Fitting a nanobody to a putative bacterial glyoxalase

Exposed β-strands pose an awkward chemical problem: their greasy side chains invite burial, but the polar groups among them still need partners once water is pushed away. The site here, on a putative bacterial glyoxalase/bleomycin resistance protein/dioxygenase, mixes aromatic and aliphatic strand residues with glutamates and neighboring loops. All structures and binding changes below are computed predictions, not observations.

The target: MTLQDVSHGMINWSELMTTDPARARAFYGELLGWTFEDYPSCGCQYAIVKVGERVIGGIMDMPPEALELGAPPNWGCYITVDDVDVTVDKAKALGAQAIIEPRNIPEVGRFAVIRDPQGAVISFISYGMVR

The starting nanobody: QVQLVESGGGLVQAGGSLRLSCGASGTILIIVSMGWYRQASGKQRELVASIDIRGETEYADSVKGRFTISRDNAKNTVYLQMNSLKPEDTAVYYCKANGAVGIHAGPYWGQGTQVTVSS

The two are predicted to dock like this:
Amino acid sequence: MTLQDVSHGMINWSELMTTDPARARAFYGELLGWTFEDYPSCGCQYAIVKVGERVIGGIMDMPPEALELGAPPNWGCYITVDDVDVTVDKAKALGAQAIIEPRNIPEVGRFAVIRDPQGAVISFISYGMVR
Amino acid sequence: QVQLVESGGGLVQAGGSLRLSCGASGTILIIVSMGWYRQASGKQRELVASIDIRGETEYADSVKGRFTISRDNAKNTVYLQMNSLKPEDTAVYYCKANGAVGIHAGPYWGQGTQVTVSS
Repeated sequence: MTLQDVSHGMINWSELMTTDPARARAFYGELLGWTFEDYPSCGCQYAIVKVGERVIGGIMDMPPEALELGAPPNWGCYITVDDVDVTVDKAKALGAQAIIEPRNIPEVGRFAVIRDPQGAVISFISYGMVR
Repeated sequence: QVQLVESGGGLVQAGGSLRLSCGASGTILIIVSMGWYRQASGKQRELVASIDIRGETEYADSVKGRFTISRDNAKNTVYLQMNSLKPEDTAVYYCKANGAVGIHAGPYWGQGTQVTVSS
């Protein structure tokens, strides 16, 4: 088994948020030969995406919050950082806007979402038990 | 999918020691924390000790000072050093790992290993 690199600044996960995960799986399965494995981790539908034996990311439904903001279906990623709060403060000083301020996610770690100065959206995460 | 394999259980006299180990194998994901729970006959499963990816630990009051949890980050393996064992430590010990993909938690459990402490 190979541990995923969680060093500060590394992209650790790719994820599609979509309005129809079943149709997305059919599309990418046909287009790219991707295969899928259900991940029963939450009260939601989540598919692990595989190329052969390699896990490369996930597919899930758009969260209601994203739909309310008018976000389109999109591929995004998570960047691991040492300290989400410090990173978001620095991002703001560099011209970014917080979309989701730093918050704890039980059993996972601390998470935030920003819009960079050119309008691109990216997520930051620091893994570890939070209290 | 992650599989957890426990080892190191067995029969030991009171006052003795055992070292449990648990290795995670399988798919690539972040193992946020690993730890040990135990279940004595007729009782509910309870936390014994846990350690997270940053080295933060938690212990049940009943084992503090006697048990030590440690983690080998390179091998995704957790160890529980159990010293000064008492008959009330008799239980099935289960390894637990809290995995994550992105922000989505996924707990995994081992099959358990019996620890029996004779008086």

Residues are numbered sequentially along each chain, not by an antibody scheme. Each mutant is made from and compared with the parent, the best design so far.

Q: Is V32I/H104I something I'd regret ordering, going by predicted binding? Binder V32 in CDR1 rests on the target's V108, Y127 and G128. H104 in CDR3 hydrogen-bonds to the target's E15 and lies against its Y46 and M60.

A: Probably; predicted binding gets much worse, and the model finds no reliable pose. Isoleucine cannot hydrogen-bond to the target's E15, which may matter, though crowding at binder position 32 could contribute too.

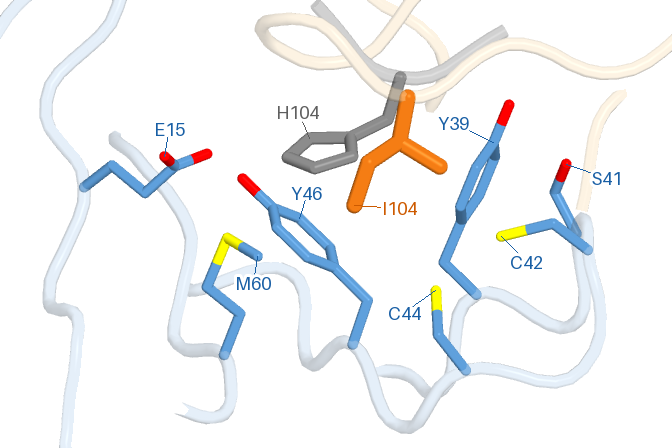
H104I near the target's E15, Y46 and M60, with the old side chain gray, the new one orange and target residues blue. Dashes in these pictures mark polar contacts in a single prediction; the text follows the consensus of the predictions, so the two can differ.

Q: Comment on whether G102D/I103F is predicted to favor or disfavor binding. In CDR3, G102 makes a backbone hydrogen bond to the target's Y127, and I103 sits among the target's Y78, I105 and F111.

A: It strongly disfavors predicted binding, leaving the placement uncertain. A charge and a large ring may both be hard to fit into this hydrophobic patch.

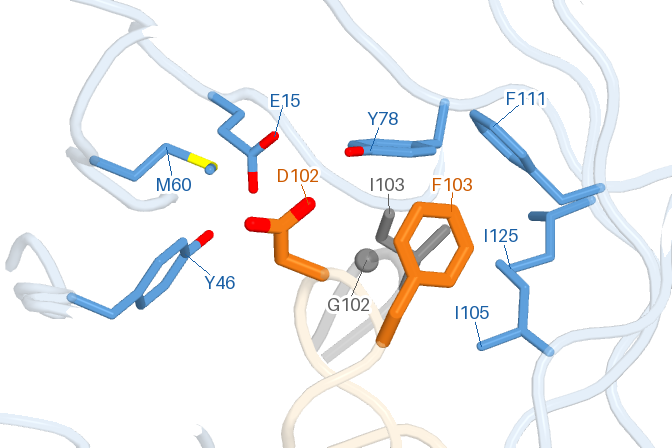
G102D/I103F laid onto the parent's pose, near the target's E15, Y78, I105 and F111.

Q: Is the modeled interaction likely to be reinforced by G102I/H104Y? These CDR3 residues hydrogen-bond to the target's Y127 and E15, respectively.

A: No, likely undermined, and badly. No trustworthy complex emerges. Both replacements are larger, so the loop may simply lack room.

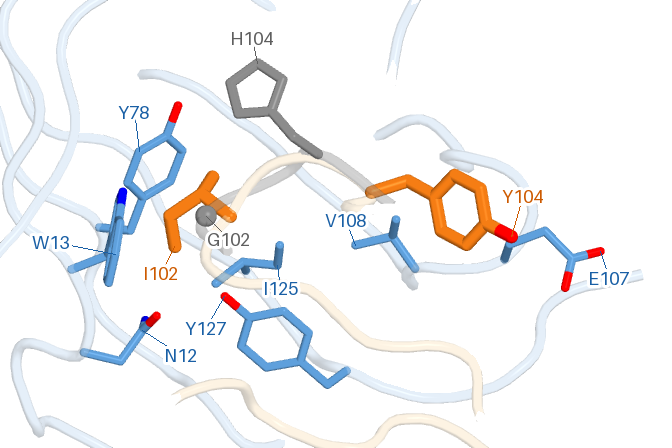
G102I/H104Y laid onto the parent's pose, near the target's W13, Y78 and Y127.

Q: Does G26I/G102S help or hurt predicted binding? G26 in CDR1 only grazes the target's M1, while G102 makes its backbone bond to the target's Y127.

A: Hurts, though less severely than the earlier mutants. Binder I26 merely brushes the target's T2. S102 keeps the backbone bond, touches the target's W13 and Y78, and hydrogen-bonds to its E15. These added contacts don't explain the decline; losing either glycine might strain a loop.

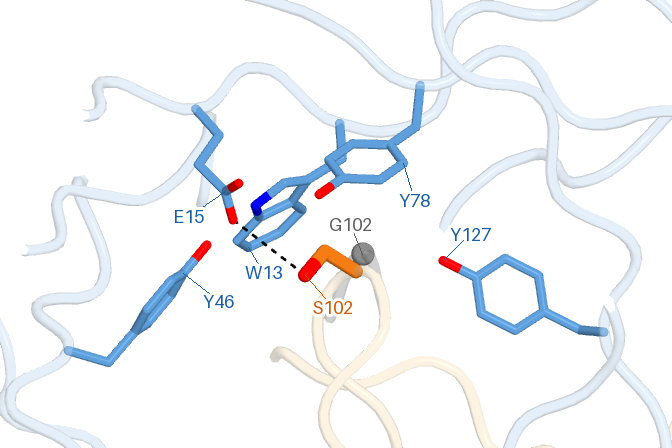
G102S among the target's W13, E15, Y78 and Y127.

Q: Would I regret ordering V101Y/G106N, as far as predicted binding goes? In CDR3, V101 nestles among the target's W13, Y39, Y46 and I48, and G106 makes a backbone hydrogen bond to the target's Y39.

A: Not really; predicted binding is about unchanged, and the parent stays. Y101 trades the target's Y46 for its V55, N106 also bonds to the target's Y39, and binder K96 gains a salt bridge to the target's E107. Binder A100 loses the target's Y127, so gains and losses may cancel.

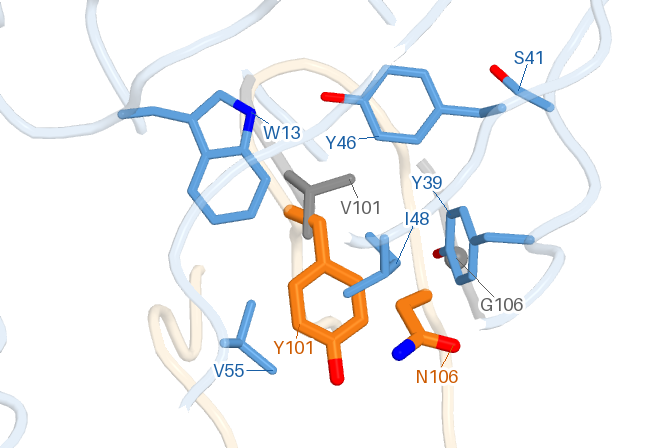
V101Y/G106N beside the target's W13, Y39, Y46, I48 and V55.

Q: Comment on whether I53H/G102R favors or disfavors binding in the model. I53 in CDR2 leans on the target's Y127, the same residue that G102's backbone bonds to.

A: It heavily disfavors modeled binding, with no dependable pose. Arginine is long and charged, plausibly a poor fit among aromatic rings where glycine sufficed, but the histidine's share is unknown.

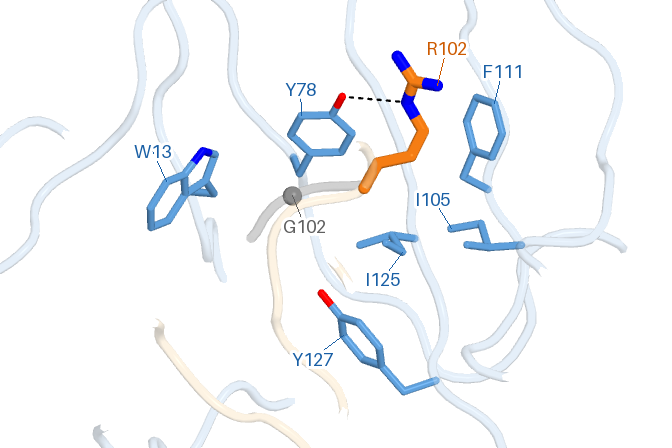
G102R near the target's W13, Y78, F111 and Y127.

Q: Is L29F/A105P likely to reinforce the predicted interaction? L29 in CDR1 has no steady target contact, and A105 in CDR3 makes a backbone hydrogen bond to the target's S41.

A: Yes, likely reinforced, and this mutant becomes the parent. F29 reaches the target's Y39, I48 and V55, while P105 gives up the hydrogen bond and meets the target's V108. The ring may bury more hydrophobic surface and proline may stiffen CDR3, but their effects can't be separated.

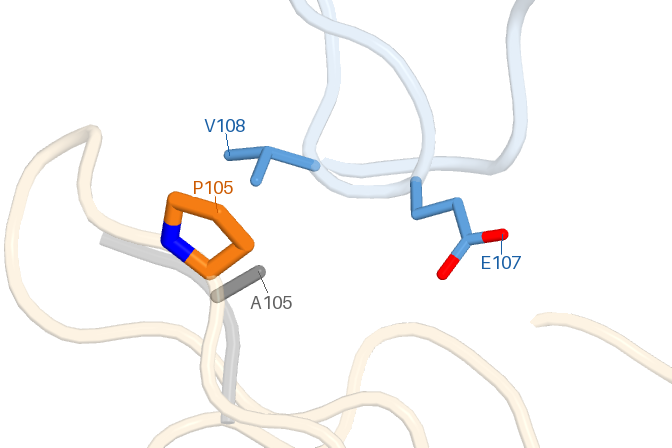
A105P beside the target's E107 and V108.

Q: In the model, does I53M/G102I help or hurt? Both binder positions engage the target's Y127, I53 by packing and G102 through its backbone.

A: Hurts a great deal, and the predicted placement is unreliable. Every replacement of binder G102 has now fared worse, which suggests tight space or a backbone shape suited to glycine, although each came with a second change.

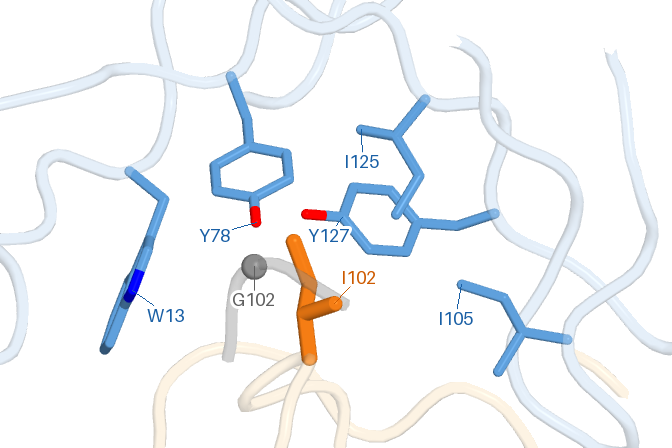
G102I near the target's W13, Y78, I125 and Y127.

Q: Is F29I/I31Y an order I'd regret, judging by predicted binding? In CDR1, F29 lies against the target's Y39, I48 and V55, and I31 touches the target's M1.

A: Probably; predicted binding falls sharply and no convincing pose remains. Isoleucine may lack the ring's reach, or tyrosine may crowd the target's N-terminus.

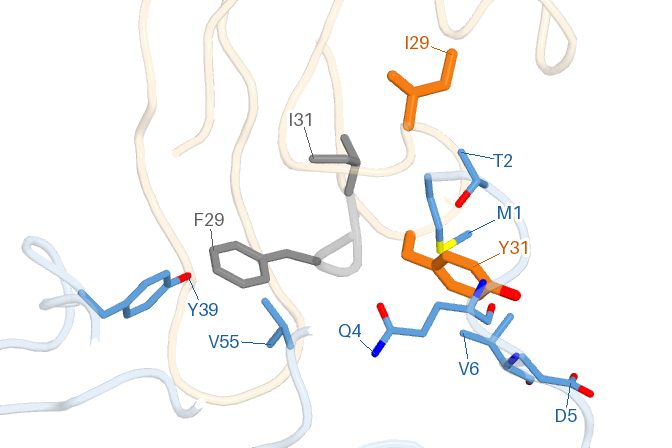
F29I/I31Y laid onto the parent's pose, near the target's M1, Y39 and V55.

Q: Comment on whether D52F/I103P should favor or disfavor computed binding. D52 in CDR2 touches the target's M129 and hydrogen-bonds to its backbone, while I103 sits against the target's Y78, I105 and F111.

A: It strongly disfavors computed binding. F52 contacts the target's E107, G128 and M129 but cannot make that hydrogen bond. P103 loses the target's I105, and binder I53 slips off the target's Y127. New hydrogen bonds elsewhere apparently don't compensate.

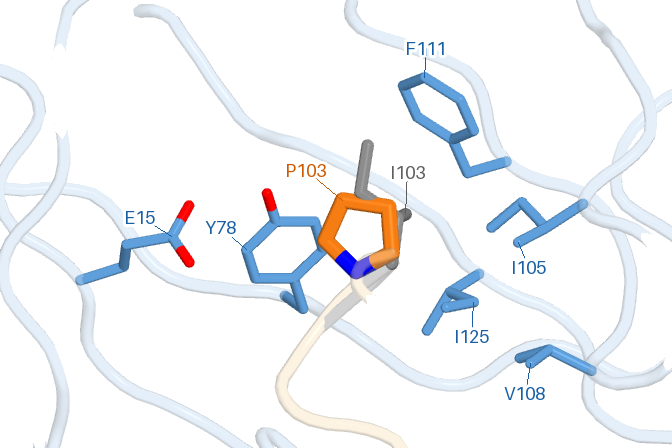
I103P among the target's Y78, I105, F111 and I125.

Q: Is the predicted interaction likely to be reinforced by I28V/S33I? In CDR1, I28 touches the target's V55 and S33 touches the target's M129.

A: Yes, likely reinforced, so both changes are carried forward. V28 moves to the target's M1 and L3, I33 spans the target's E107 and M129, and binder D52 adds contact with the target's G128. Isoleucine plausibly covers methionine better than serine does, though the valine may contribute as well.

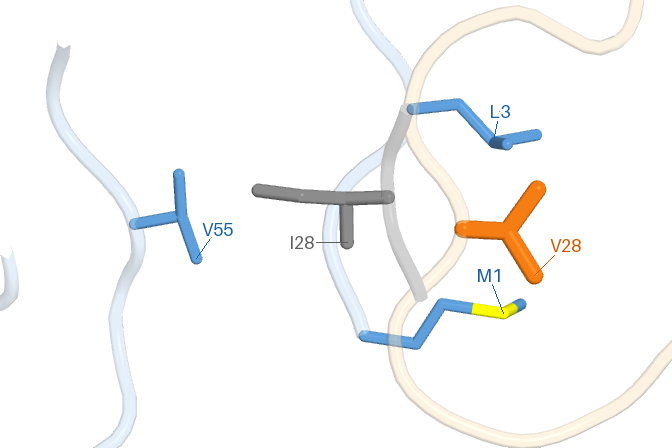
I28V with the target's M1, L3 and V55.

Q: Does V32A/I53V help or hurt the predicted binding? Binder V32 rests on the target's V108, Y127 and G128, and binder I53 on the target's Y127.

A: Neither, so the parent is kept. A32 loses the target's G128, which binder I33 picks up, and V53 adds the target's V6. Binder F29 leaves the target's I48 and V55 for a backbone bond to its Q4. Smaller hydrophobic residues seem tolerable here, perhaps because both still reach the target's Y127.

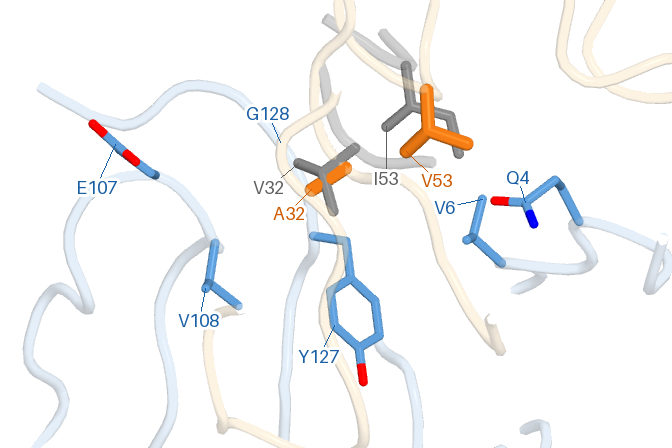
V32A/I53V near the target's V6, V108, Y127 and G128.

Q: Would the predicted binding make me regret ordering D52K/I103Y? Binder D52 contacts the target's G128 and M129, bonding to the latter's backbone. Binder I103 now touches the target's Y78, I105, F111 and I125.

A: Probably; predicted binding gets far worse. K52 keeps only the target's G128, Y103 loses the target's I125, and binder I33 loses the target's M129. As with D52F/I103P, the lost hydrogen bond and a poorer hydrophobic fit are both suspects.

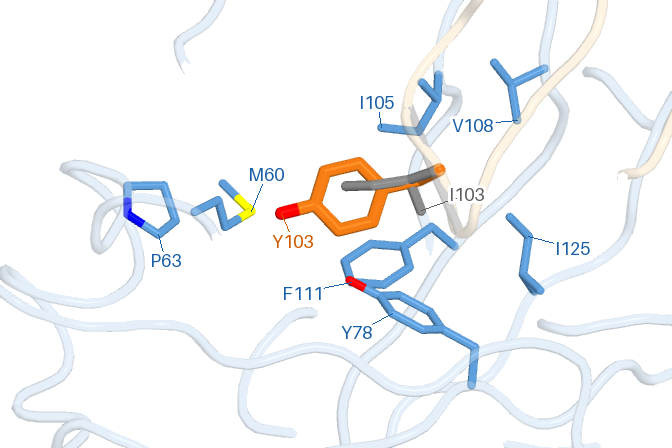
I103Y among the target's Y78, I105, F111 and I125.

Q: Comment on whether V32D/D52K is expected to favor or disfavor binding. Binder V32 covers the target's V108, Y127 and G128, and binder D52 bonds to the backbone of the target's M129.

A: It is expected to disfavor binding greatly, and the pose is unresolved. Aspartate would put charge against a hydrophobic surface, while lysine cannot accept a hydrogen bond as the old carboxylate could. Either might be responsible.

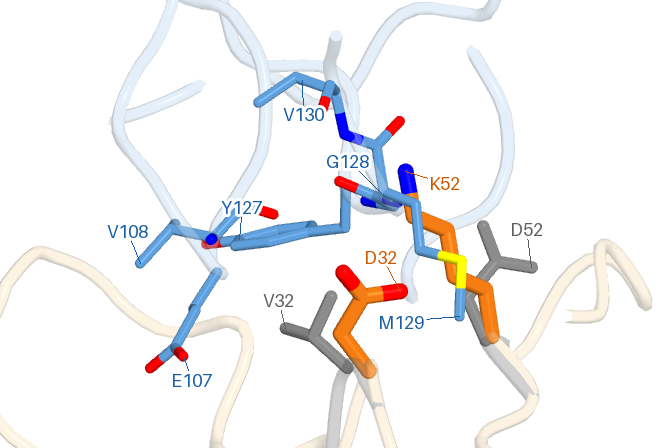
V32D/D52K laid onto the parent's pose, near the target's V108, Y127, G128 and M129.

Q: Is E56R/V101P likely to reinforce the modeled interaction? E56 in CDR2 just skims the target's M129, and V101 sits among the target's W13, Y39, Y46 and I48.

A: No, likely undermined by a wide margin. R56 bonds to the backbone of the target's M129 and P101 keeps valine's partners, although binder F29 loses the target's I48 and V55. The contacts don't readily explain so large a drop; proline may distort CDR3.

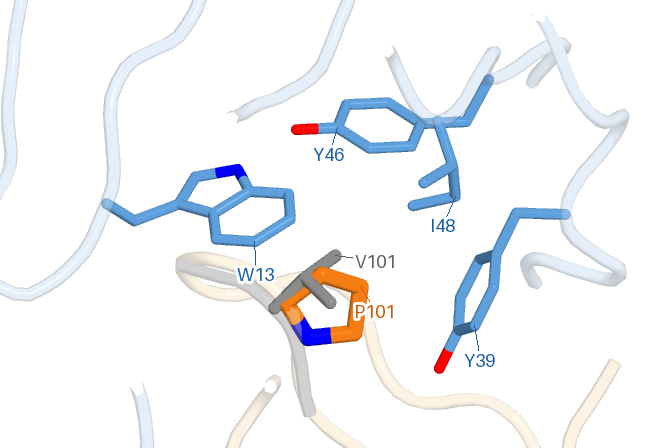
V101P among the target's W13, Y39, Y46 and I48.

Q: Is N98S/P107L predicted to help or hurt? In CDR3, N98 lies against the target's E107, and the binder's P107 has no lasting target contact.

A: Helps, and this mutant becomes the parent. S98 hydrogen-bonds to the target's E107, and binder L107 settles against that same glutamate. Binder F29 trades the target's I48 and V55 for its N12. A hydroxyl for the carboxylate and cover for the glutamate's carbon chain may explain the predicted gain.

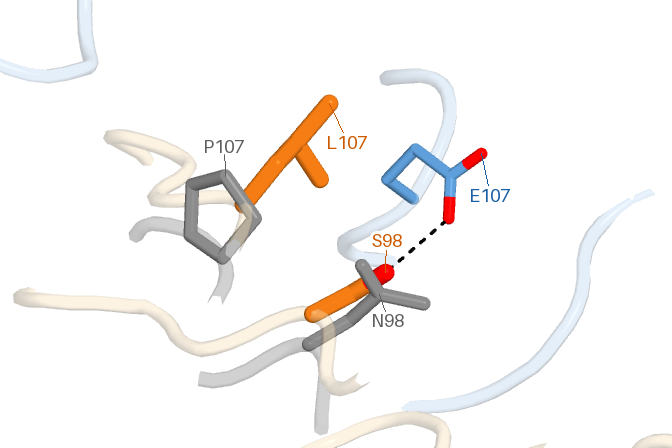
N98S/P107L around the target's E107.

That last mutant is the best overall. It carries I28V/L29F/S33I/N98S/A105P/P107L and is predicted to bind far better than the start, with a confidently modeled interface.

The final nanobody: QVQLVESGGGLVQAGGSLRLSCGASGTVFIIVIMGWYRQASGKQRELVASIDIRGETEYADSVKGRFTISRDNAKNTVYLQMNSLKPEDTAVYYCKASGAVGIHPGLYWGQGTQVTVSS

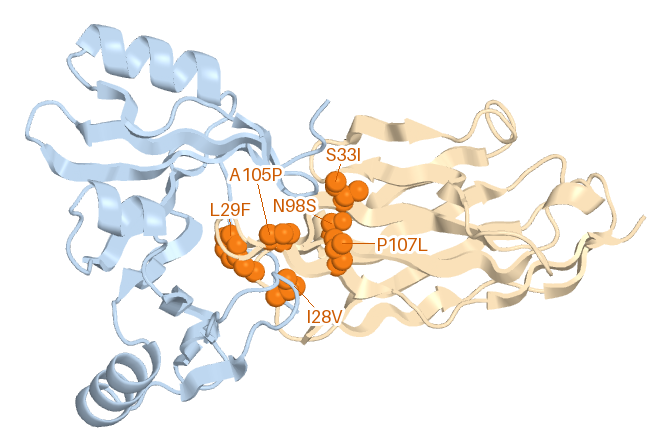
The final complex, with the target pale blue, the binder pale orange and side chains that differ from the start as orange spheres.

Since all changes came in pairs, advice on single positions is inference. The predictions favor a CDR3 core with hydrophobic V101 against the target's W13, Y39 and Y46, glycine at 102 bonding to the target's Y127, isoleucine at 103 against the target's Y78, I105 and F111, and H104 bonding to the target's E15. In CDR2, they favor keeping D52 and R54 as partners for the target's backbone.

Around that core, they favor hydrophobic residues at binder positions 32, 33 and 53, valine at 28, proline at 105 and an aromatic ring at 29, which ends up against the target's Q4, V6, N12 and W13. The target's E107 is well served by binder K96, S98 and L107. The predictions argue against any side chain at binder position 102, aromatics at 103, proline at 101 or 103, charge at 32, and replacing D52 or H104.